The target is bacterial endonuclease III, a DNA repair enzyme. The site is a mostly helical surface where acidic side chains and a small nonpolar patch lie beside a loop bearing an asparagine and an arginine.

Target sequence: MQKRPFDIDLAMTLIEEAVRPYPKAGLFELVEKGYETPFQMLVACIISIRTKDEVMIPVSLALFETAATAEAVSQLTIDELATLINRCSFYGRKAEQIHAIATQVVVQYNGRLPCDFKIMTSFKGVGPKCANLALGIACGEPQIGVDIHVHRITNRWGYVDEKTPEKTMVALEGKLPHRYWVEINRLLVPFGKHICTARSPKCVQCPLVEMCQQVGV

Starting minibinder, 64 residues: MTKEEEKEEKKKLRDALFDFLQSKGIPKSKANLKIMAKANKELDKAKSLSEYIAVAEKYYKLRQ

Structure prediction before any mutation:
Amino acid sequence: MQKRPFDIDLAMTLIEEAVRPYPKAGLFELVEKGYETPFQMLVACIISIRTKDEVMIPVSLALFETAATAEAVSQLTIDELATLINRCSFYGRKAEQIHAIATQVVVQYNGRLPCDFKIMTSFKGVGPKCANLALGIACGEPQIGVDIHVHRITNRWGYVDEKTPEKTMVALEGKLPHRYWVEINRLLVPFGKHICTARSPKCVQCPLVEMCQQVGV
Amino acid sequence: MTKEEEKEEKKKLRDALFDFLQSKGIPKSKANLKIMAKANKELDKAKSLSEYIAVAEKYYKLRQ
Repeated sequence: MQKRPFDIDLAMTLIEEAVRPYPKAGLFELVEKGYETPFQMLVACIISIRTKDEVMIPVSLALFETAATAEAVSQLTIDELATLINRCSFYGRKAEQIHAIATQVVVQYNGRLPCDFKIMTSFKGVGPKCANLALGIACGEPQIGVDIHVHRITNRWGYVDEKTPEKTMVALEGKLPHRYWVEINRLLVPFGKHICTARSPKCVQCPLVEMCQQVGV
Repeated sequence: MTKEEEKEEKKKLRDALFDFLQSKGIPKSKANLKIMAKANKELDKAKSLSEYIAVAEKYYKLRQ
């Protein structure tokens, strides 16, 4: 019944250990392999839309092994780009989108995508989610990426008490130490996929059980 | 064969052809990428599973 006060530092340490056997969140696996520029992160985020990580990661790696810069991607035809990414969902539309972005980065920004939210969201089909992830990961401008996992889990902890991901983001900006702003998405995505799942969370084996309020569980 | 089963079979055929074409191409060369892109576009235009198979067989032969 009585729980220990929630300790975010201990939680992050315990979660990192608990998720170690599982695949990393997809963008962070690409960073580990050396693909960490703003352009690469934005492109990988586009590829990830409605595409599972086990598909998105090899697709992004295959693309970047062939063309890792805006200039190199702009030198591909749209049909060639579509072929390189044809295992991901919506690959034809994504190829058109990525090629257009690469061309604009070459023509307007001398081949280097600026670390600028308004520039990133000016590209057709690029919303705040992908812009914020690219800025946070590639540009050292930490933003809290609140997806369904981060929203569900932080509310289940009793760390925040908010009804929407947008309000959860605001609450976390006021409470979560800055050092965890990028890390919380990296850790909670695999944690939410494998341990604190949407249905039937595995609280018995959860390392946080003594400090988690299990709200709505 | 259901529509879902046909869609999955087309995906398997495309994936297998492209594994083959990559294995036969001299590393990720522009020339091999052009052949792969032509094959992909022809597969996208195919309306039936039998057309898919015909396209795949064409490109298996071209790269033997």

All structures and outcomes here are computed predictions, and none has been measured. Residues belong to the binder unless marked as the target's, and each round is built on and compared with the best design so far.

## Round 1

Problem: Would the Asp15→Glu + Leu33→Ile variant lose grip on the target?

Solution: Yes, its predicted grip loosens greatly, leaving no reliable pose. Asp15 in helix 1 forms a salt bridge with target Arg87, while Leu33 in helix 2 rests against target Glu80 and Leu84. Both changes preserve chemical character, so added length or altered branching may be the trouble.

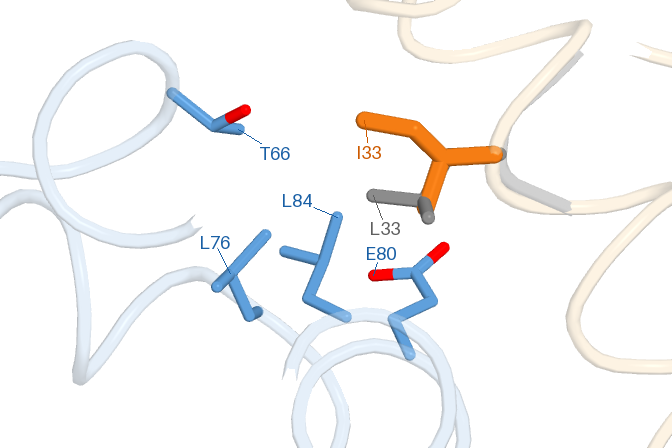
Leu33→Ile near target Glu80 and Leu84, with the old side chain gray, the new one orange and target residues blue. In every panel, a dashed line is a polar contact in that particular model; some don't hold up in repeat predictions, and the text doesn't count them.

## Round 2

Problem: What is the verdict on Asp15→Ser + Asn40→Leu + Lys41→Tyr: tighter, looser or the same?

Solution: Much looser, by prediction, with no dependable placement. The changes remove the charges that pair Asp15 with target Arg87 and Lys41 with target Asp79, along with the Asn40 amide that hydrogen bonds to target Asn86. Any of these losses could matter.

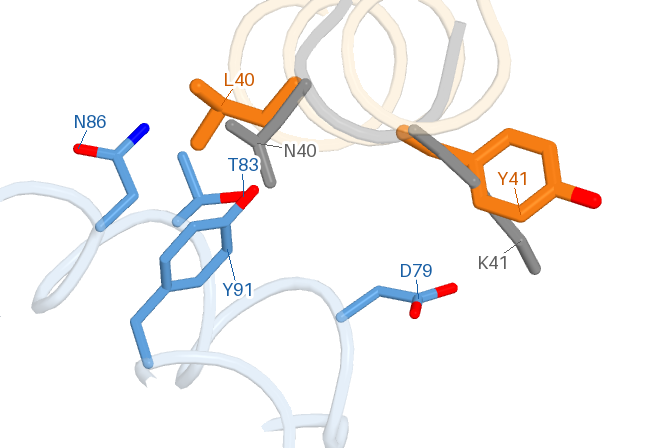
Asn40→Leu + Lys41→Tyr laid onto the earlier pose, with target Asp79, Thr83 and Asn86.

## Round 3

Problem: After Arg14→Gln + Lys28→Phe + Leu33→Pro, does binding go down?

Solution: Yes, computed binding falls sharply and the pose becomes uncertain. In the starting design, Arg14 hydrogen bonds to target Tyr91, and loop residue Lys28 only grazes target Glu65 and Thr66. Proline could distort helix 2 and sacrifice the packing of Leu33, though its effect is not isolated.

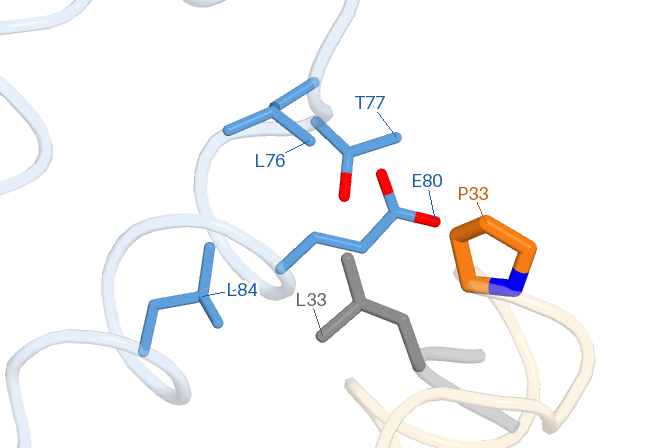
Leu33→Pro laid onto the earlier pose, with target Leu76, Glu80 and Leu84.

## Round 4

Problem: Can Arg14→His be made without losing binding?

Solution: No, binding is expected to drop steeply. This single change in helix 1 leaves no convincing bound arrangement. Arginine offers a hydrogen bond to target Tyr91, and histidine's rigid ring may be poorly shaped to find a polar partner here.

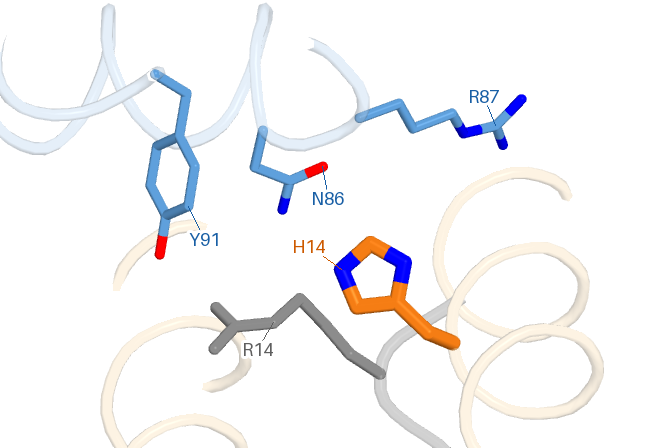
Arg14→His near target Asn86, Arg87 and Tyr91.

## Round 5

Problem: Does Asp15→Asn + Met36→Phe + Asn40→Ser leave binding intact?

Solution: No, modelled binding is badly impaired, and the binder has no clear position. Asn15 lacks the charge that attracts target Arg87. Met36 and Asn40 both lie against target Thr83, where a stiff ring and a shorter serine might fit less well.

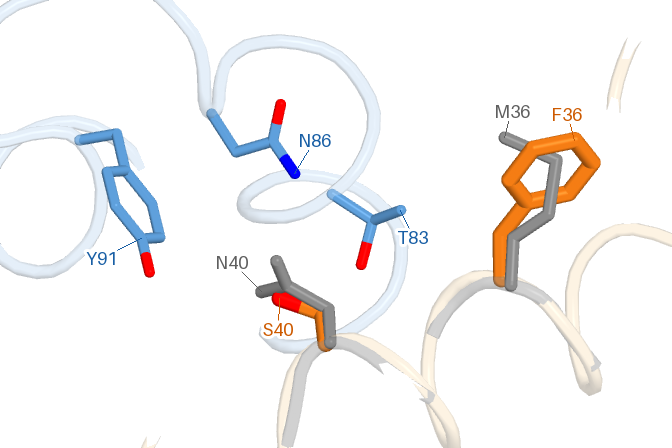
Met36→Phe + Asn40→Ser laid onto the earlier pose, with target Thr83, Asn86 and Tyr91.

## Round 6

Problem: After Ile26→Leu + Lys38→Glu + Asp44→Glu, does the binder attach better?

Solution: No, it is predicted to attach far less well, without a trustworthy pose. Of the original residues, only Asp44 in helix 2 has a lasting contact, a hydrogen bond to target Tyr91. Glutamate retains that chemistry, so the contacts do not explain the decline.

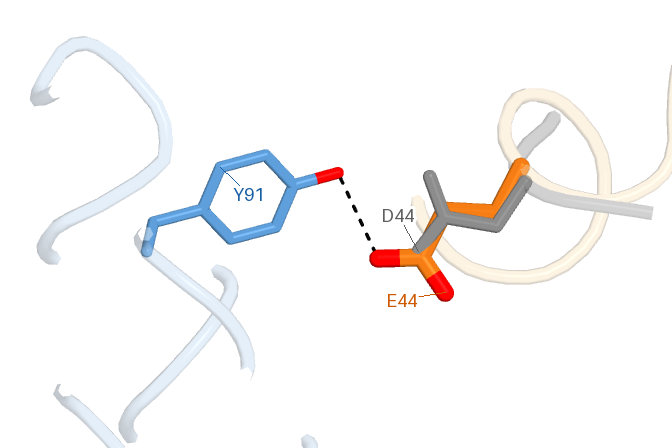
Asp44→Glu beside target Tyr91.

## Round 7

Problem: Would the Asp19→Glu + Pro27→Met + Asp44→Glu variant lose grip?

Solution: No, its predicted grip tightens, and all three changes are carried forward. Loop residue Pro27 has no stable contact, whereas Met27 lies against target Leu84 and makes a backbone hydrogen bond to target Thr66. Position 19 trades its salt bridge with target Arg87 for packing, and Glu44 keeps the bond to target Tyr91.

Elsewhere, Gln22 gains a hydrogen bond to the backbone of target Pro58 and contact with target Ala62. Arg14 switches from target Tyr91 to the backbone of target Asn86, and Asp15 loses its salt bridge. Flexible methionine covering a nonpolar leucine plausibly helps, but no single change can be credited.

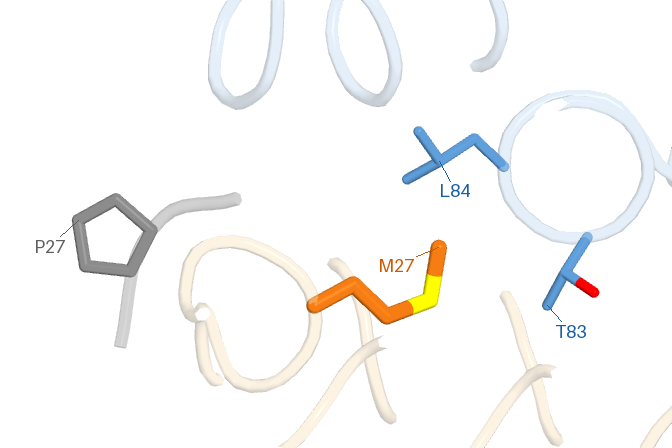
Pro27→Met near target Thr83 and Leu84, with the old binder laid onto the new pose.

## Round 8

Problem: What is the verdict on Asp15→Trp + Glu44→Val: tighter, looser or the same?

Solution: Far looser in the prediction, with the pose unresolved. Bulky tryptophan may not fit where Asp15 meets target Arg87, and valine's side chain cannot replace the hydrogen bond from Glu44 to target Tyr91.

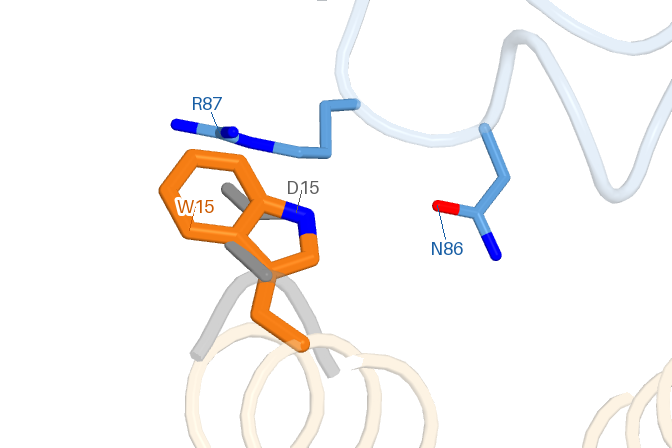
Asp15→Trp beside target Asn86 and Arg87.

## Round 9

Problem: After Arg14→Asn + Phe18→Tyr, does binding go down?

Solution: No, computed binding goes up instead, and both changes are kept. In helix 1, Phe18 touches target Thr83 and Asn86, whereas Tyr18 nestles against target Ala62, Leu84 and Arg87 and hydrogen bonds to that leucine's backbone. Asn14 hydrogen bonds to target Asn86, replacing arginine's packing and backbone bond there.

Asp15 and Glu19 restore the salt bridges to target Arg87, which loses a hydrogen bond with Gln22, and Lys30 gains packing against target Glu80. Tyrosine's ring and hydroxyl seem suited to a nonpolar patch with exposed backbone, although Asn14 may share the credit.

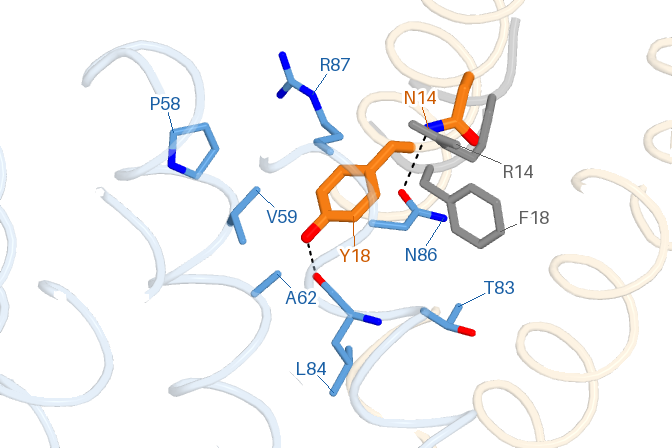
Arg14→Asn + Phe18→Tyr among target Ala62, Thr83, Leu84, Asn86 and Arg87.

## Round 10

Problem: Can Ala37→Val + Asn40→Phe be made without losing binding?

Solution: No, a large drop is expected. Val37 keeps alanine's contacts with target Asp79 and Glu80 and adds target Thr83. Phe40 touches target Thr83 and Asn86 but loses asparagine's hydrogen bond to the latter. Tyr18 also stops packing against target Ala62, as does Lys30 against target Glu80. Extra bulk on helix 2 appears a poor substitute for a polar bond.

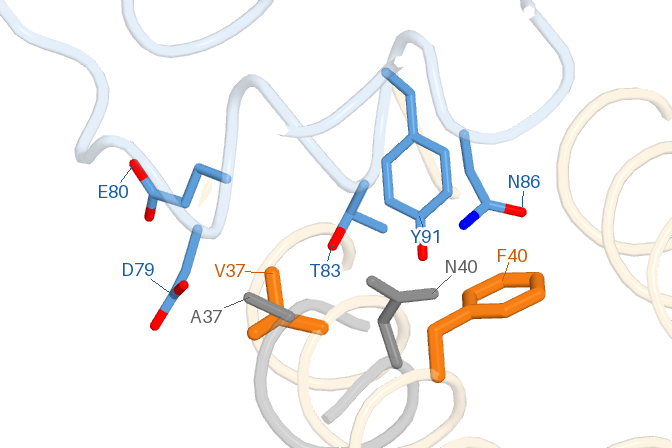
Ala37→Val + Asn40→Phe facing target Asp79, Glu80, Thr83 and Asn86.

## Round 11

Problem: Does Arg63→Ala leave binding intact?

Solution: No, it severely impairs modelled binding. Position 63 sits in the C-terminal tail, where neither side chain consistently touches the target, so the contacts offer no explanation.

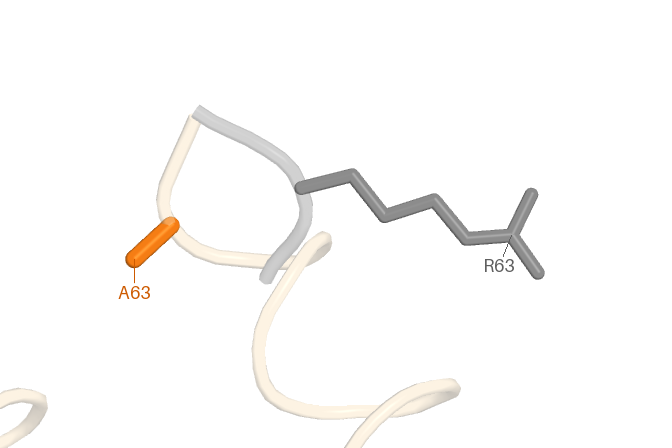
Arg63→Ala with the old binder laid onto the new pose and no target residue close enough to draw.

## Round 12

Problem: After Lys10→Met + Gln22→Glu, does the binder attach better?

Solution: No, predicted attachment is much weaker, and the pose shifts. Gln22 in helix 1 rests on target Pro58 and hydrogen bonds to its backbone. Glutamate cannot donate that bond and puts a negative charge near target Glu65. This is the likelier cause, since position 10 has no lasting contact before or after, but the changes are not tested separately.

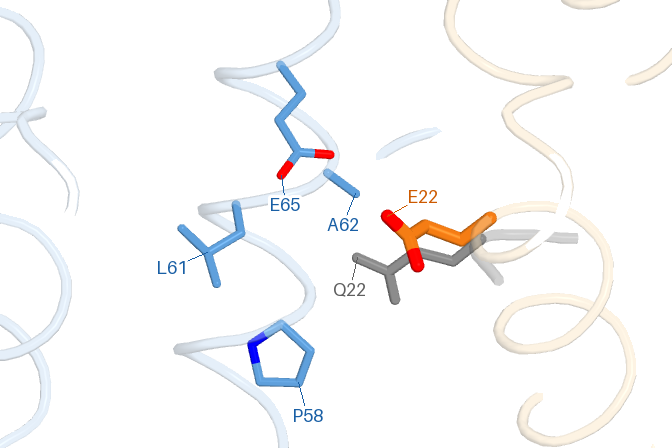
Gln22→Glu near target Pro58, Ala62 and Glu65.

## Round 13

Problem: Would the Glu6→Val variant lose grip?

Solution: No, its computed grip tightens, and Val6 joins the best design so far. The change removes a negative charge early in helix 1, but neither residue steadily engages the target, so the contacts leave the gain unexplained.

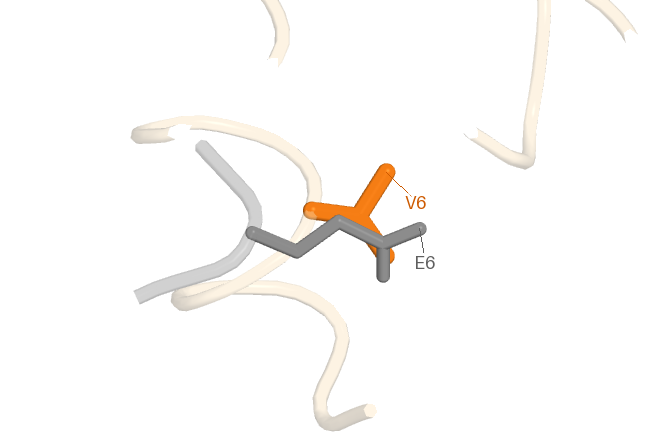
Glu6→Val, with no target residue close enough to draw.

## Round 14

Problem: With Val6 in place, what is the verdict on Ala37→Val + Asn40→Phe: tighter, looser or the same?

Solution: Looser, by prediction. Val37 meets target Asp79 and Glu80 just as alanine does, and Phe40 again forfeits the hydrogen bond to target Asn86. New packing between Glu19 and target Arg87 apparently fails to compensate.

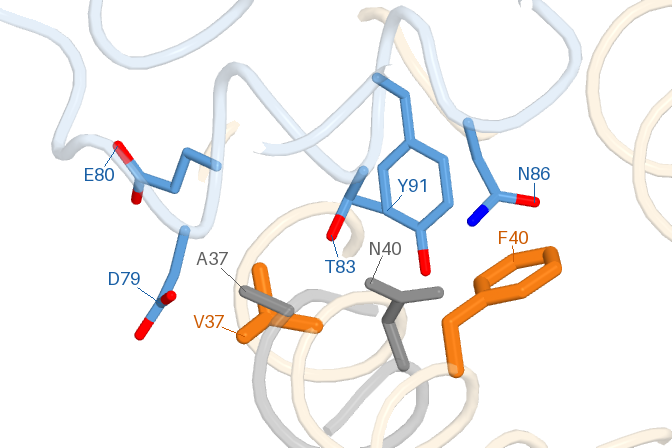
Ala37→Val + Asn40→Phe beside target Asp79, Glu80, Thr83 and Asn86.

## Round 15

Problem: After Met27→Leu + Ala37→Leu, does binding go down?

Solution: Yes, modelled binding falls a long way, and no credible pose remains. Branched leucine may not reproduce the fit of Met27 against target Leu84, or it may crowd target Asp79 and Glu80 where the small Ala37 sits.

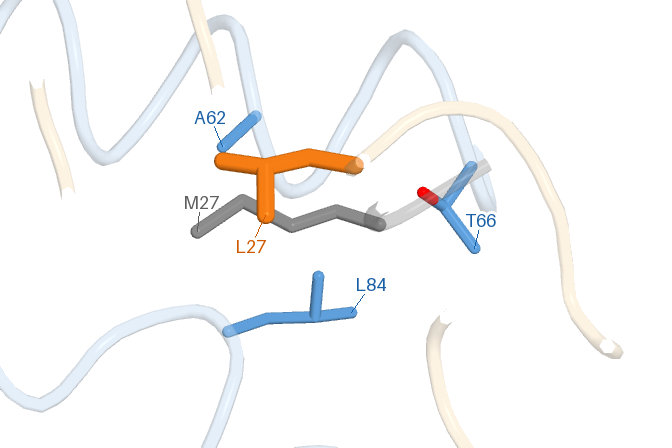
Met27→Leu near target Ala62, Thr66 and Leu84.

## Round 16

Problem: Can Tyr60→Lys + Arg63→Ala be made without losing binding?

Solution: No, binding is expected to drop. Neither position 60 in helix 3 nor position 63 holds a target contact before or after. Met36 loses its packing against target Thr83, which suggests an indirect effect without establishing one.

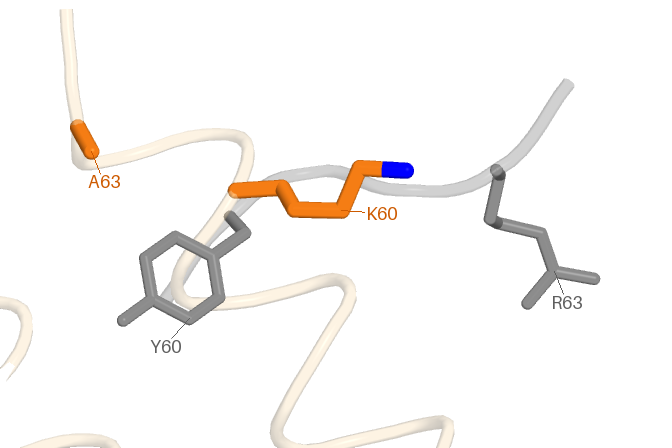
Tyr60→Lys + Arg63→Ala, with no target residue near enough to show.

## Round 17

Problem: Does Lys12→Arg + Ala37→Val + Asn40→Phe leave binding intact?

Solution: No, predicted binding suffers heavily. Position 12 in helix 1 has no regular target partner in either form. Val37 adds contact with target Thr83, and Glu19 with target Arg87, yet Phe40 lacks the hydrogen bond to target Asn86. More packing need not mean a better fit.

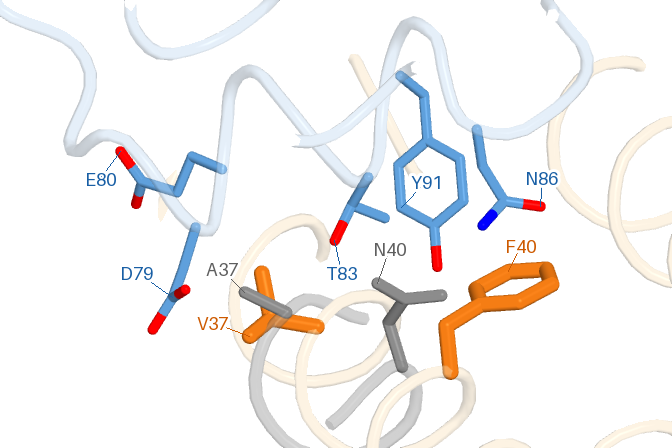
Ala37→Val + Asn40→Phe with target Asp79, Glu80, Thr83 and Asn86.

## Round 18

Problem: After Lys12→Arg + Asn40→Phe, does the binder attach better?

Solution: No, it is computed to attach much less well. Arg12 again finds no steady partner, and Phe40 touches target Thr83 and Asn86 without hydrogen bonding. Met27 loses its bond to target Thr66, Leu33 takes over from Met36 against target Thr83, and Glu19 adds packing with target Arg87. Because this decline occurs without Val37, and others occur without Arg12, Phe40 is the common suspect.

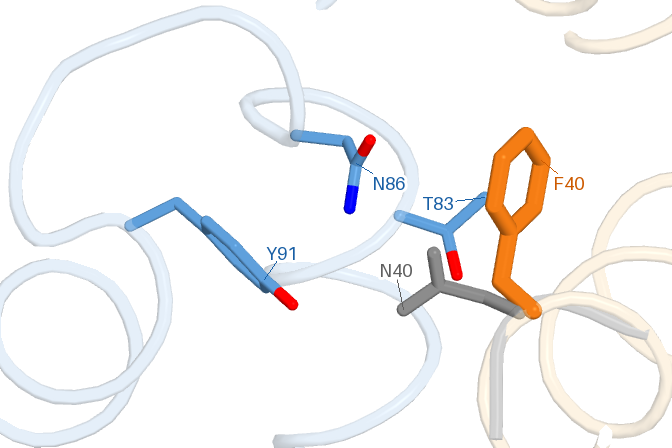
Asn40→Phe near target Thr83, Asn86 and Tyr91.

## What the target wants

The best design overall comes from round 13 and is predicted to bind far better than the start. It carries Glu6→Val + Arg14→Asn + Phe18→Tyr + Asp19→Glu + Pro27→Met + Asp44→Glu.

Final sequence: MTKEEVKEEKKKLNDALYEFLQSKGIMKSKANLKIMAKANKELEKAKSLSEYIAVAEKYYKLRQ

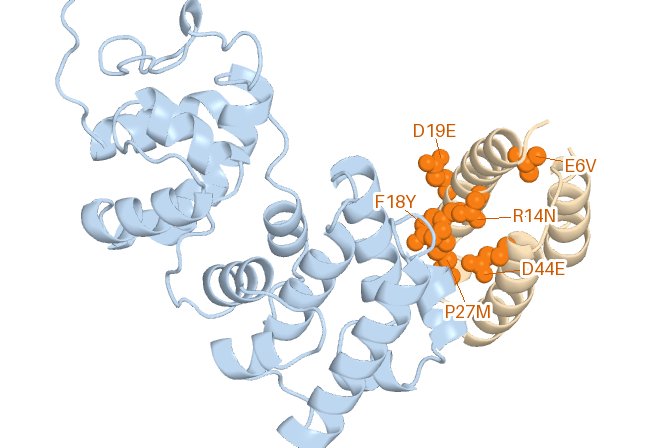
The final complex, with the target pale blue, the binder pale orange and side chains that differ from the start as orange spheres.

The predictions favor nonpolar cover for target Leu84 from Tyr18, Met27 and Leu33, with Met36 against target Thr83 and a small residue at 37. Around this center they favor complementary charges: acids at 15 and 19 for target Arg87, and lysines at 30 and 41 for target Glu80 and Asp79. Hydrogen bonds complete the interface, linking Asn14 and Asn40 to target Asn86, Glu44 to target Tyr91, the Met27 backbone to target Thr66, and Tyr18 and Gln22 to the target's backbone. Val6 and Arg63 are also preferred, for reasons the contacts do not reveal.

The predictions disfavor histidine at 14. On the less certain evidence of combined changes, they also argue against replacing Asp15 or Leu33, enlarging Ala37, placing an acid at 22 near target Glu65, or exchanging the Asn40 amide for a nonpolar side chain.